Client: The target is a transposase IS110-like N-terminal domain-containing protein from Bacteroidota, with this sequence: MRKIHTHAAGIDIGARKIFVGLEGKEVKSFETFTDDLELAADYLIQNNISTVAMEATGVYWIILYNILQERGIDVWLVDGRSTKQSREEKQM

The starting design is a 69-residue minibinder: SRELARILPRLLRNIGAAPSVVREAMQLKRDVEANPGMSDDEMMSRMYNILIKAMASAMAMKARARLLQ

Computed backbone of the complex, before any changes:
Amino acid sequence: MRKIHTHAAGIDIGARKIFVGLEGKEVKSFETFTDDLELAADYLIQNNISTVAMEATGVYWIILYNILQERGIDVWLVDGRSTKQSREEKQM
Amino acid sequence: SRELARILPRLLRNIGAAPSVVREAMQLKRDVEANPGMSDDEMMSRMYNILIKAMASAMAMKARARLLQ
Repeated sequence: MRKIHTHAAGIDIGARKIFVGLEGKEVKSFETFTDDLELAADYLIQNNISTVAMEATGVYWIILYNILQERGIDVWLVDGRSTKQSREEKQM
Repeated sequence: SRELARILPRLLRNIGAAPSVVREAMQLKRDVEANPGMSDDEMMSRMYNILIKAMASAMAMKARARLLQ
């Protein structure tokens, strides 16, 4: 039988916080300090997340990428430069 | 931020960034260490440019790995 689902999450990286979205849950935010990014990784592991799509803006994405990769989470970077005309609130 | 510049070569190497990108990060680290008075603007600008290149490399590597499966 083919695998038809992944336990996946989305992460938006803002200037001071990251925002973690899991299917069926309210968005949870974490600070951008390294210890807080480690807590975000713990939260993902606790919810059986194995794949993350992350928008790579600014400079802090590289730290989070390394943390998630170290935890065995498969990280996909998403280019936030899509040309959607109605992109009003992107935060991220 | 100066701390990030110091560890950036390692972080980039860990995600498989292209050798040229890692080399740029190594040069930034050396320049930051050699000039404690480097402006934050210069450091952040160079770091941001390096990270744009690293992002493109990581996205390309993931796309290639997917095609091989």

Where do they meet?

Consultant: Binder helix 1 lays Leu4, Leu8, Leu11, Leu12 and Ile15 against a largely hydrophobic target helix centred on Ile62, while binder Asn14 hydrogen-bonds to target Asn66 and Gln69. Binder helix 3 runs from target Val59 and Trp61 to a strand carrying Trp76 and Leu77. All these structures are computed, and every effect on binding is a judgement drawn from prediction rather than measurement. Each round alters the template, meaning the best design so far.

Client: What does K62Q, in helix 3, do?

Consultant: It comes out ahead in the prediction and joins the template. Binder Lys62 forms a salt bridge with target Asp74 and rests against Trp76. Glutamine gives up the bridge, keeps the Trp76 contact and hydrogen-bonds to the backbone of target Val75 and Leu77. Its amide can both donate and accept hydrogen bonds, which probably suits the exposed edge of a strand.

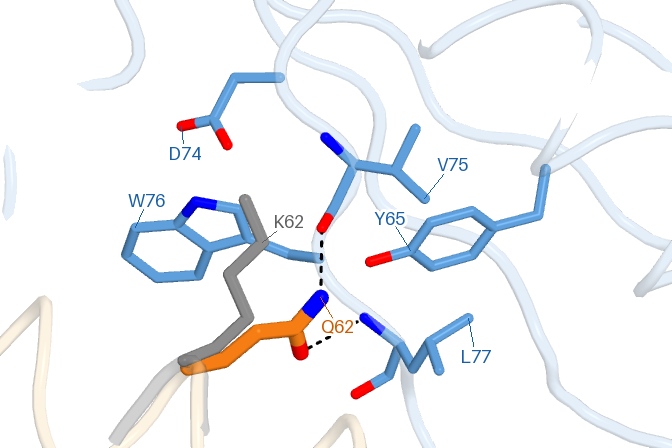
K62Q is shown with the old side chain in gray, the new one in orange, and target Tyr65, Asp74, Val75, Trp76 and Leu77 in blue. The close-ups each come from a single predicted structure, whose polar contacts are dashed; some don't hold up in repeat predictions, and the text doesn't count them.

Client: And Q69F, at the binder's C-terminus?

Consultant: The prediction is about level, so the template keeps Gln69. Neither glutamine nor phenylalanine holds a lasting contact with the target from this loop position, so the ring seems to have nothing to add.

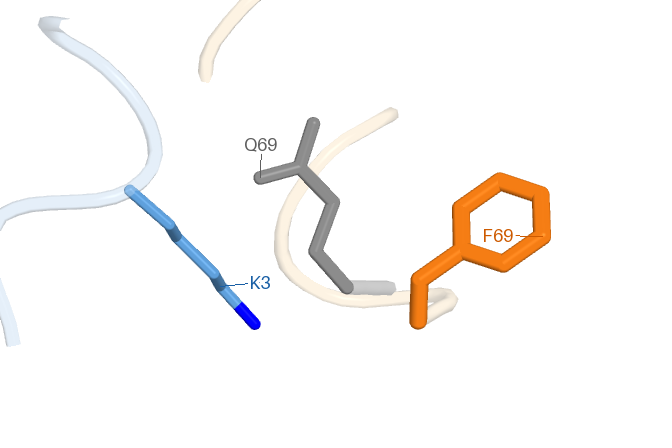
The binder's Q69F substitution is shown with target Lys3.

Client: What about Q62F, back in helix 3?

Consultant: That comes out far behind in the prediction, and binder Gln62 stays. The variant cannot be placed on the target with confidence, so its contacts are unknown. A phenyl ring cannot make glutamine's hydrogen bonds to target Val75 and Leu77, which is the likely cost.

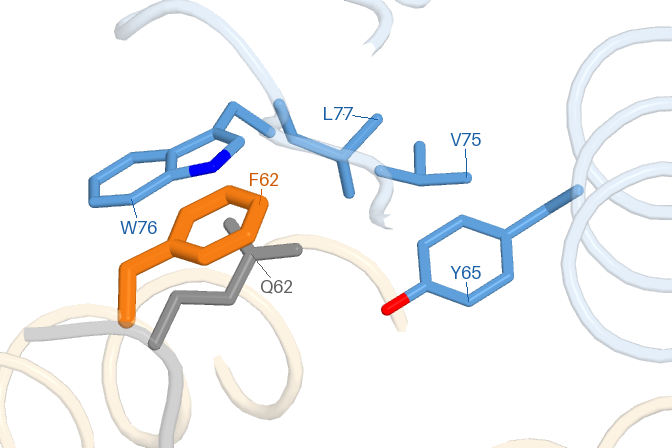
Q62F appears beside target Tyr65, Val75, Trp76 and Leu77.

Client: How does L8F fare in helix 1?

Consultant: It falls far behind the template in the prediction and is dropped. Binder Leu8 sits against target Ile62, whereas the phenylalanine variant has no reliable modelled arrangement. Several binder side chains crowd around that isoleucine, so there may be too little room for a rigid ring.

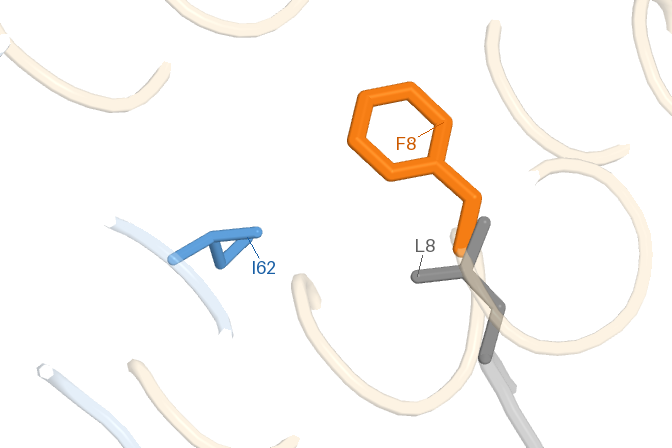
L8F is drawn with target Ile62.

Client: Further along that helix, what happens with I15Y?

Consultant: The prediction puts it far behind, so Ile15 remains. That binder isoleucine nestles among target Trp61, Ile62 and Tyr65. With tyrosine, the binder's placement becomes uncertain. My inference is that this hydrophobic niche is particular about shape, and a long ring with a polar tip fits it poorly.

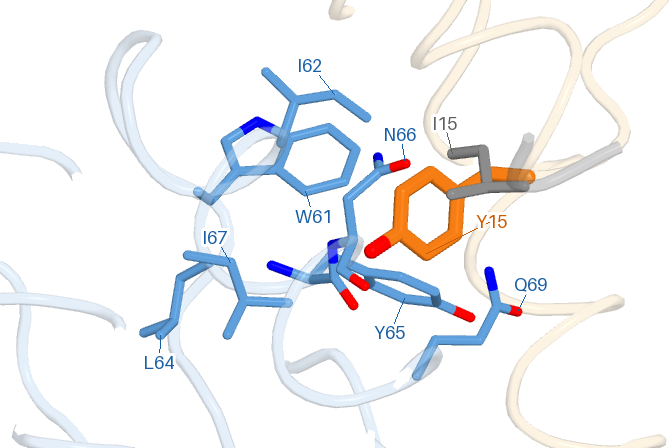
I15Y is laid onto the template's pose, near target Trp61, Ile62, Tyr65 and Asn66.

Client: Suppose helix 1 takes L11G and L12F together.

Consultant: The pair comes out far behind in the prediction, and neither is kept. Both binder leucines touch target Ile62, and Leu11 also meets target Asn66 through packing and a backbone hydrogen bond. The variant yields no dependable complex. Glycine removes a side chain and tends to loosen helices, while phenylalanine adds bulk, so either or both could be responsible.

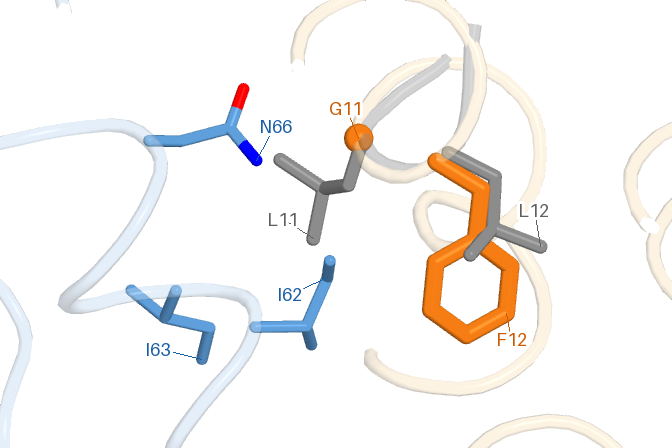
L11G and L12F are overlaid on the template's pose with target Ile62, Ile63 and Asn66.

Client: What does L51D do in helix 3?

Consultant: It lands far behind in the prediction, leaving the template unchanged. Binder Leu51 lies against target Val59, Trp61 and Ile62, and no trustworthy placement emerges with aspartate. Burying a carboxylate among those hydrophobic residues would strip away its water without offering a compensating charge, a plausible reason for the loss.

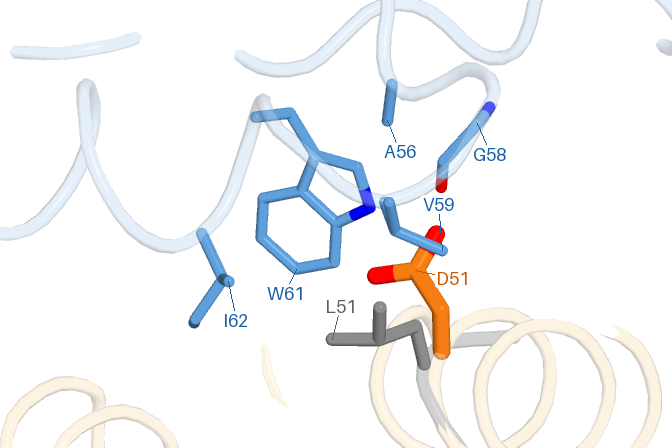
L51D is superimposed on the template's pose beside target Gly58, Val59, Trp61 and Ile62.

Client: And A54L with M59I, in the same helix?

Consultant: Together they come out far behind in the prediction, so both are set aside. In the template, binder Ala54 touches target Trp61, and binder Met59 reaches target Leu77 and Asp79. The variant's contacts cannot be read reliably. Leucine may crowd the tryptophan, or isoleucine may lack methionine's reach, but this round cannot separate the two.

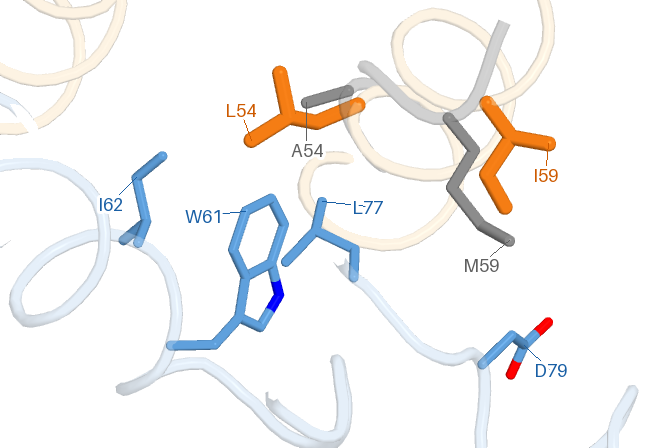
M59I and A54L are laid onto the template's pose with target Trp61, Ile62, Leu77 and Asp79.

Client: How about L4E, near the start of helix 1?

Consultant: In the prediction it is far behind, and the template retains Leu4. This binder leucine covers target Val59 and Ile63, while the glutamate variant finds no convincing position on the target. A charged group is probably a poor partner for those two nonpolar side chains.

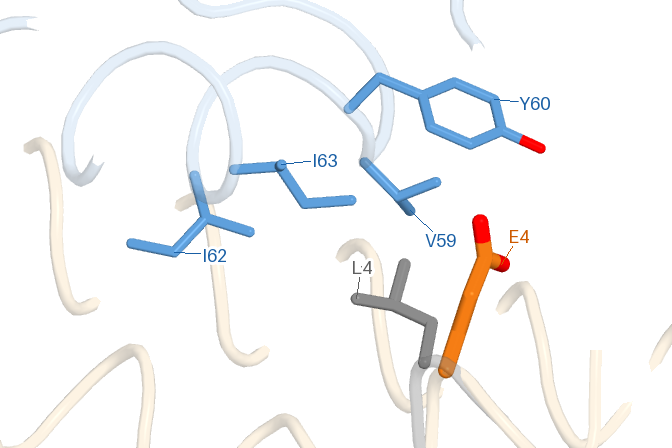
L4E is overlaid on the template's pose near target Val59, Tyr60, Ile62 and Ile63.

Client: What comes of N14Y in helix 1 plus L51V in helix 3?

Consultant: That variant comes out far behind in the prediction and is discarded. Binder Asn14 hydrogen-bonds to target Asn66 and has a backbone hydrogen bond with target Gln69, while binder Leu51 covers the patch around target Trp61. The new complex is too uncertain to interpret. Losing the asparagine's amide could matter, as could valine's weaker preference for helices, but neither substitution is isolated.

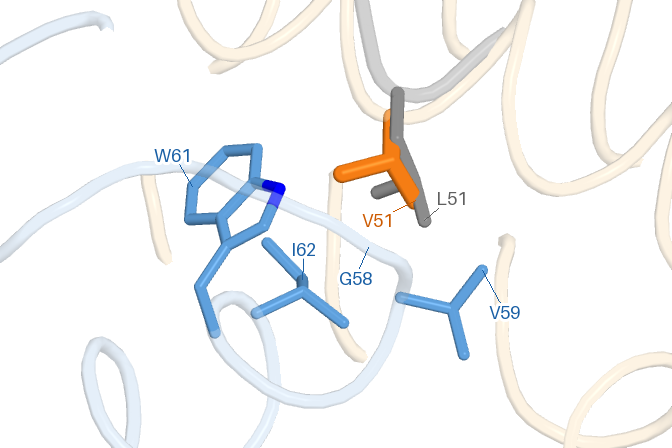
L51V is shown on the template's pose with target Gly58, Val59, Trp61 and Ile62.

Client: And if N14Y is paired with M55H in helix 3?

Consultant: This pair also ends up far behind in the prediction, so the template stands. It replaces the hydrogen-bonding Asn14 along with binder Met55, which leans on target Ala56 and Trp61, and no clear docking results. Tyrosine at binder position 14 is common to both rounds and therefore suspect, though histidine may carry its own penalty.

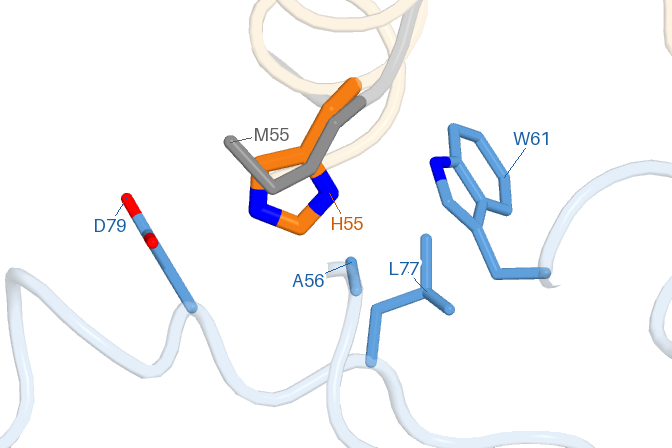
M55H is placed on the template's pose beside target Ala56, Trp61, Leu77 and Asp79.

Client: What about Y48N and M55K, both in helix 3?

Consultant: They come out ahead in the prediction, and both enter the template. Binder Tyr48 touches target Gly58, whereas Asn48 has no consistent partner on the target. Binder Lys55 keeps methionine's contact with target Trp61 and hydrogen-bonds to the backbone of target Ala56. Lysine's hydrocarbon stem and polar tip may suit that spot, but the gain belongs to the pair.

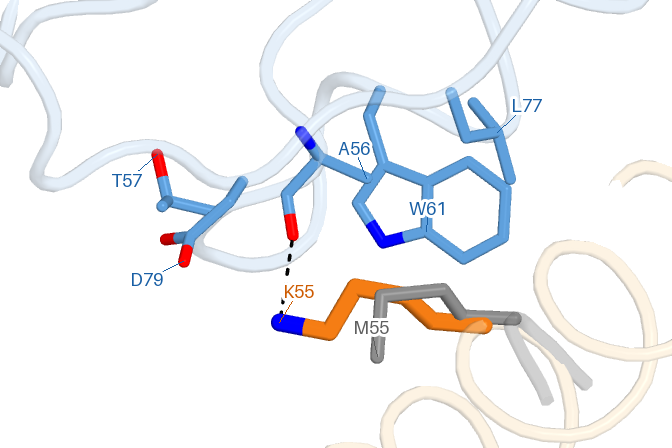
M55K is shown among target Ala56, Thr57, Trp61, Leu77 and Asp79.

Client: How does A58V do, one helical turn further on?

Consultant: The prediction places it ahead, making this the new template. Binder Ala58 only grazes target Leu77, while valine packs against both Leu77 and Tyr65. Binder Gln62 also gains a hydrogen bond to target Tyr65. The two extra methyl groups seem to fill a gap and may help position that tyrosine.

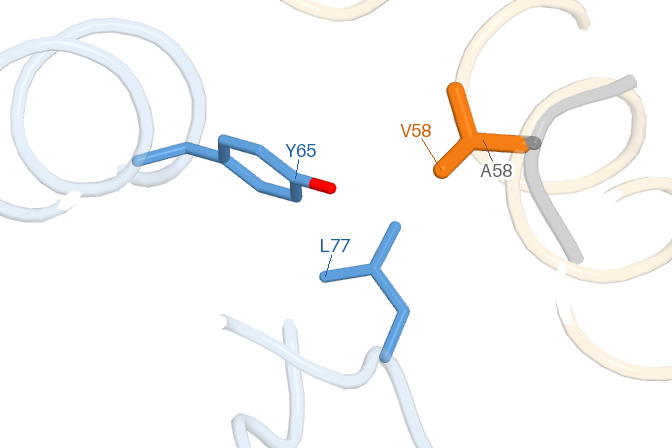
A58V is drawn with target Tyr65 and Leu77.

Client: Back in helix 1, what does L11V do?

Consultant: It comes out far behind in the prediction, so Leu11 is kept. Valine still touches target Ile62 and Asn66, but the backbone hydrogen bond to Asn66 disappears. Binder Asn14 loses both its hydrogen bonds, and binder Ile15 trades target Trp61 for Asn66. A new salt bridge from binder Lys55 to target Asp79 evidently does not compensate. The shorter side chain appears to change how this stretch of helix sits.

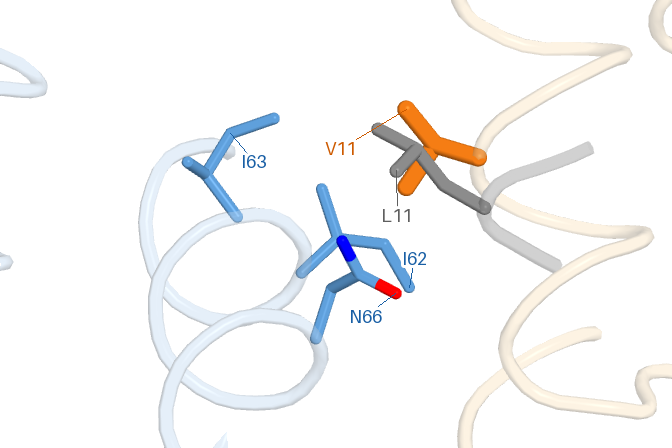
L11V appears with target Ile62, Ile63 and Asn66.

Client: And L4M, in the same helix?

Consultant: It runs about even in the prediction, and the template stays as it is. Binder Leu4 contacts target Val59 and Ile63, while methionine keeps only Ile63. Set beside the glutamate result, this suggests that nonpolar character matters more here than exact shape.

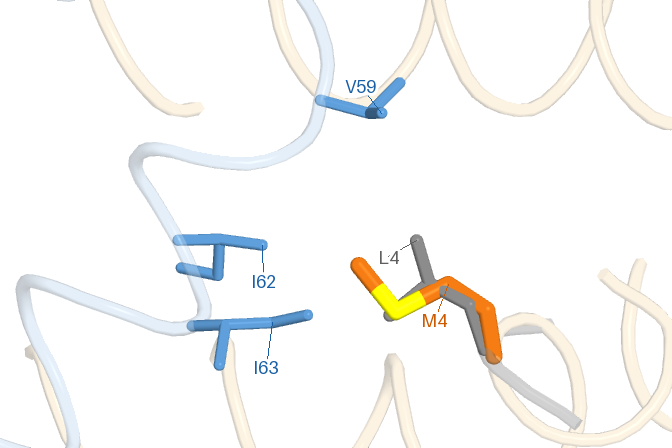
L4M is shown near target Val59, Ile62 and Ile63.

Client: What happens with M47R in helix 3?

Consultant: Arginine comes out ahead in the prediction and is carried forward. Both side chains rest on target Val59, and binder Met44 loses its own contact with that valine. Arginine's long stem can provide packing while its charge stays in water, but the contacts do not explain the gain.

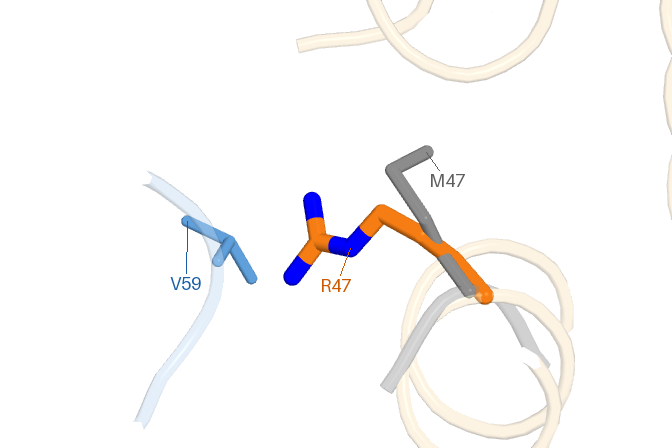
M47R is drawn beside target Val59.

Client: How does M59F compare, further along helix 3?

Consultant: It trails far behind in the prediction, so binder Met59 stays. Methionine now lies along target Leu77, Val78 and Asp79, whereas phenylalanine touches only Asp79. A flexible chain can probably follow this strand in a way that a rigid ring cannot.

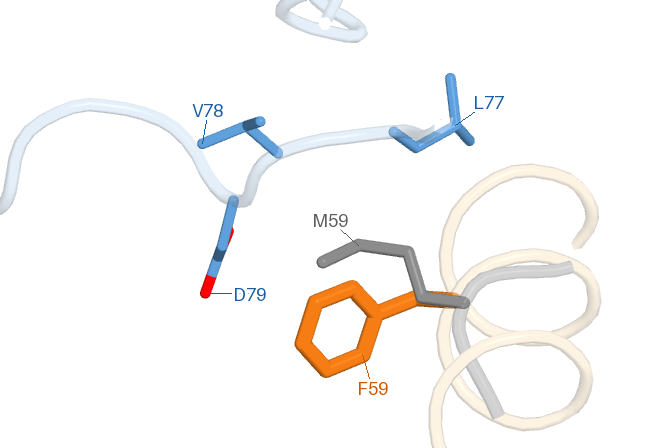
M59F is shown with target Leu77, Val78 and Asp79.

Client: What about I15L in helix 1?

Consultant: The prediction leaves it far behind, and Ile15 holds its place. Leucine keeps target Ile62 and Tyr65 but loses Trp61, and binder Asn14 loses its backbone hydrogen bond with target Gln69. Leucine and isoleucine are isomers, so the position of the branch seems to matter, consistent with the shape sensitivity that tyrosine suggests.

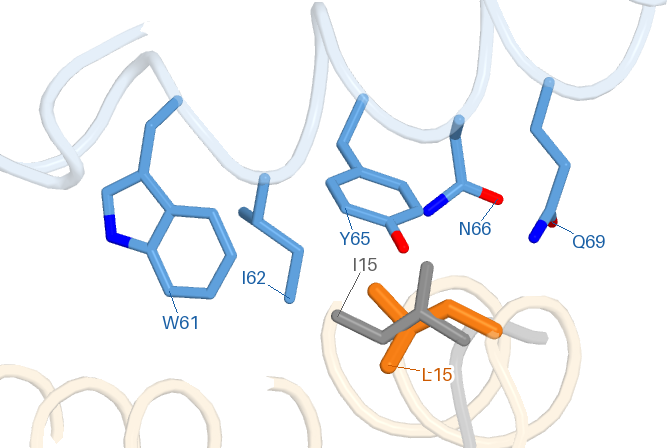
I15L appears among target Trp61, Ile62, Tyr65, Asn66 and Gln69.

Client: And L51G in helix 3?

Consultant: It comes out roughly level in the prediction, and the template keeps Leu51. Leucine's packing on target Val59, Trp61 and Ile62 dwindles to glancing contact with those residues and Gly58, and binder Ile15 loses target Ile62. The contacts do not explain why this costs so little. It does suggest that aspartate's problem is its charge more than the missing leucine, and that lost bulk alone may not explain N14Y with L51V, although the template has since changed.

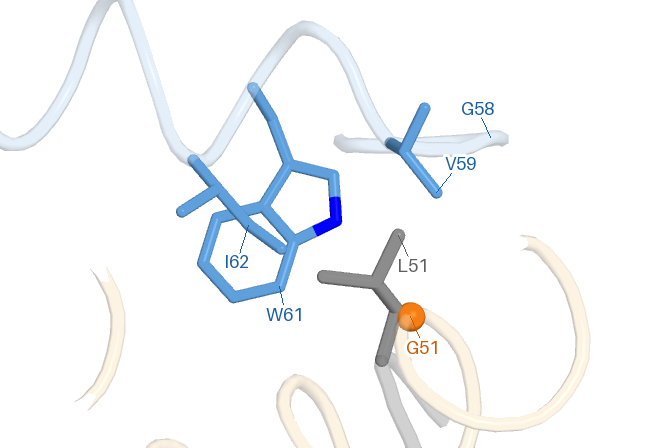
L51G is drawn with target Gly58, Val59, Trp61 and Ile62.

Client: Which design is best overall?

Consultant: The one carrying K62Q, Y48N, M55K, A58V and M47R comes out far ahead of the start in the prediction, with a confidently modelled interface. Its sequence is: SRELARILPRLLRNIGAAPSVVREAMQLKRDVEANPGMSDDEMMSRRNNILIKAKASVMAMQARARLLQ

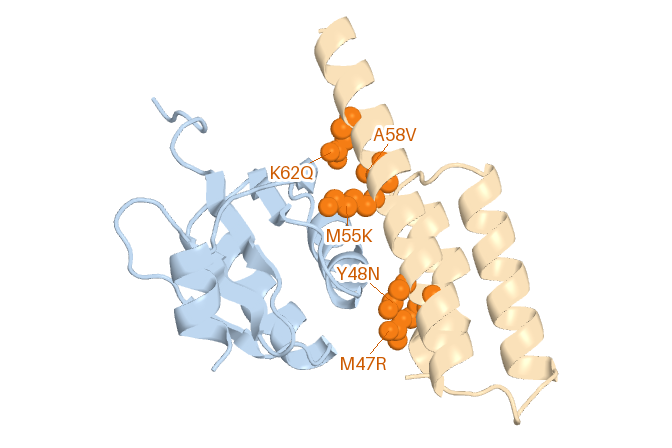
The whole final complex is shown with the target in pale blue, the binder in pale orange and the side chains that differ from the start as orange spheres.

Client: So what does this target want from a binder?

Consultant: On binder helix 1, the predictions favor closely fitted aliphatic side chains around target Ile62, namely Leu8, Leu11 and Ile15. Position 4 accepts leucine or methionine. Binder Leu12 and the hydrogen-bonding Asn14 look worth keeping, though neither is changed alone.

On helix 3, they favor Gln62 to hydrogen-bond with the target strand's backbone, Val58 to fill the space by target Tyr65 and Leu77, and a flexible Met59 along the strand. Long, positively charged side chains suit binder position 47, against target Val59, and position 55, against target Ala56 and Trp61. The evidence for Lys55 comes only together with Asn48, and its hydrogen bond is absent from the final model.

The predictions argue against negative charge at binder positions 4 and 51, even though 51 can spare its side chain, and against aromatic rings at 8, 15, 59 and 62. At positions 11 and 15, avoid even the conservative L11V and I15L, which are expected to weaken binding greatly.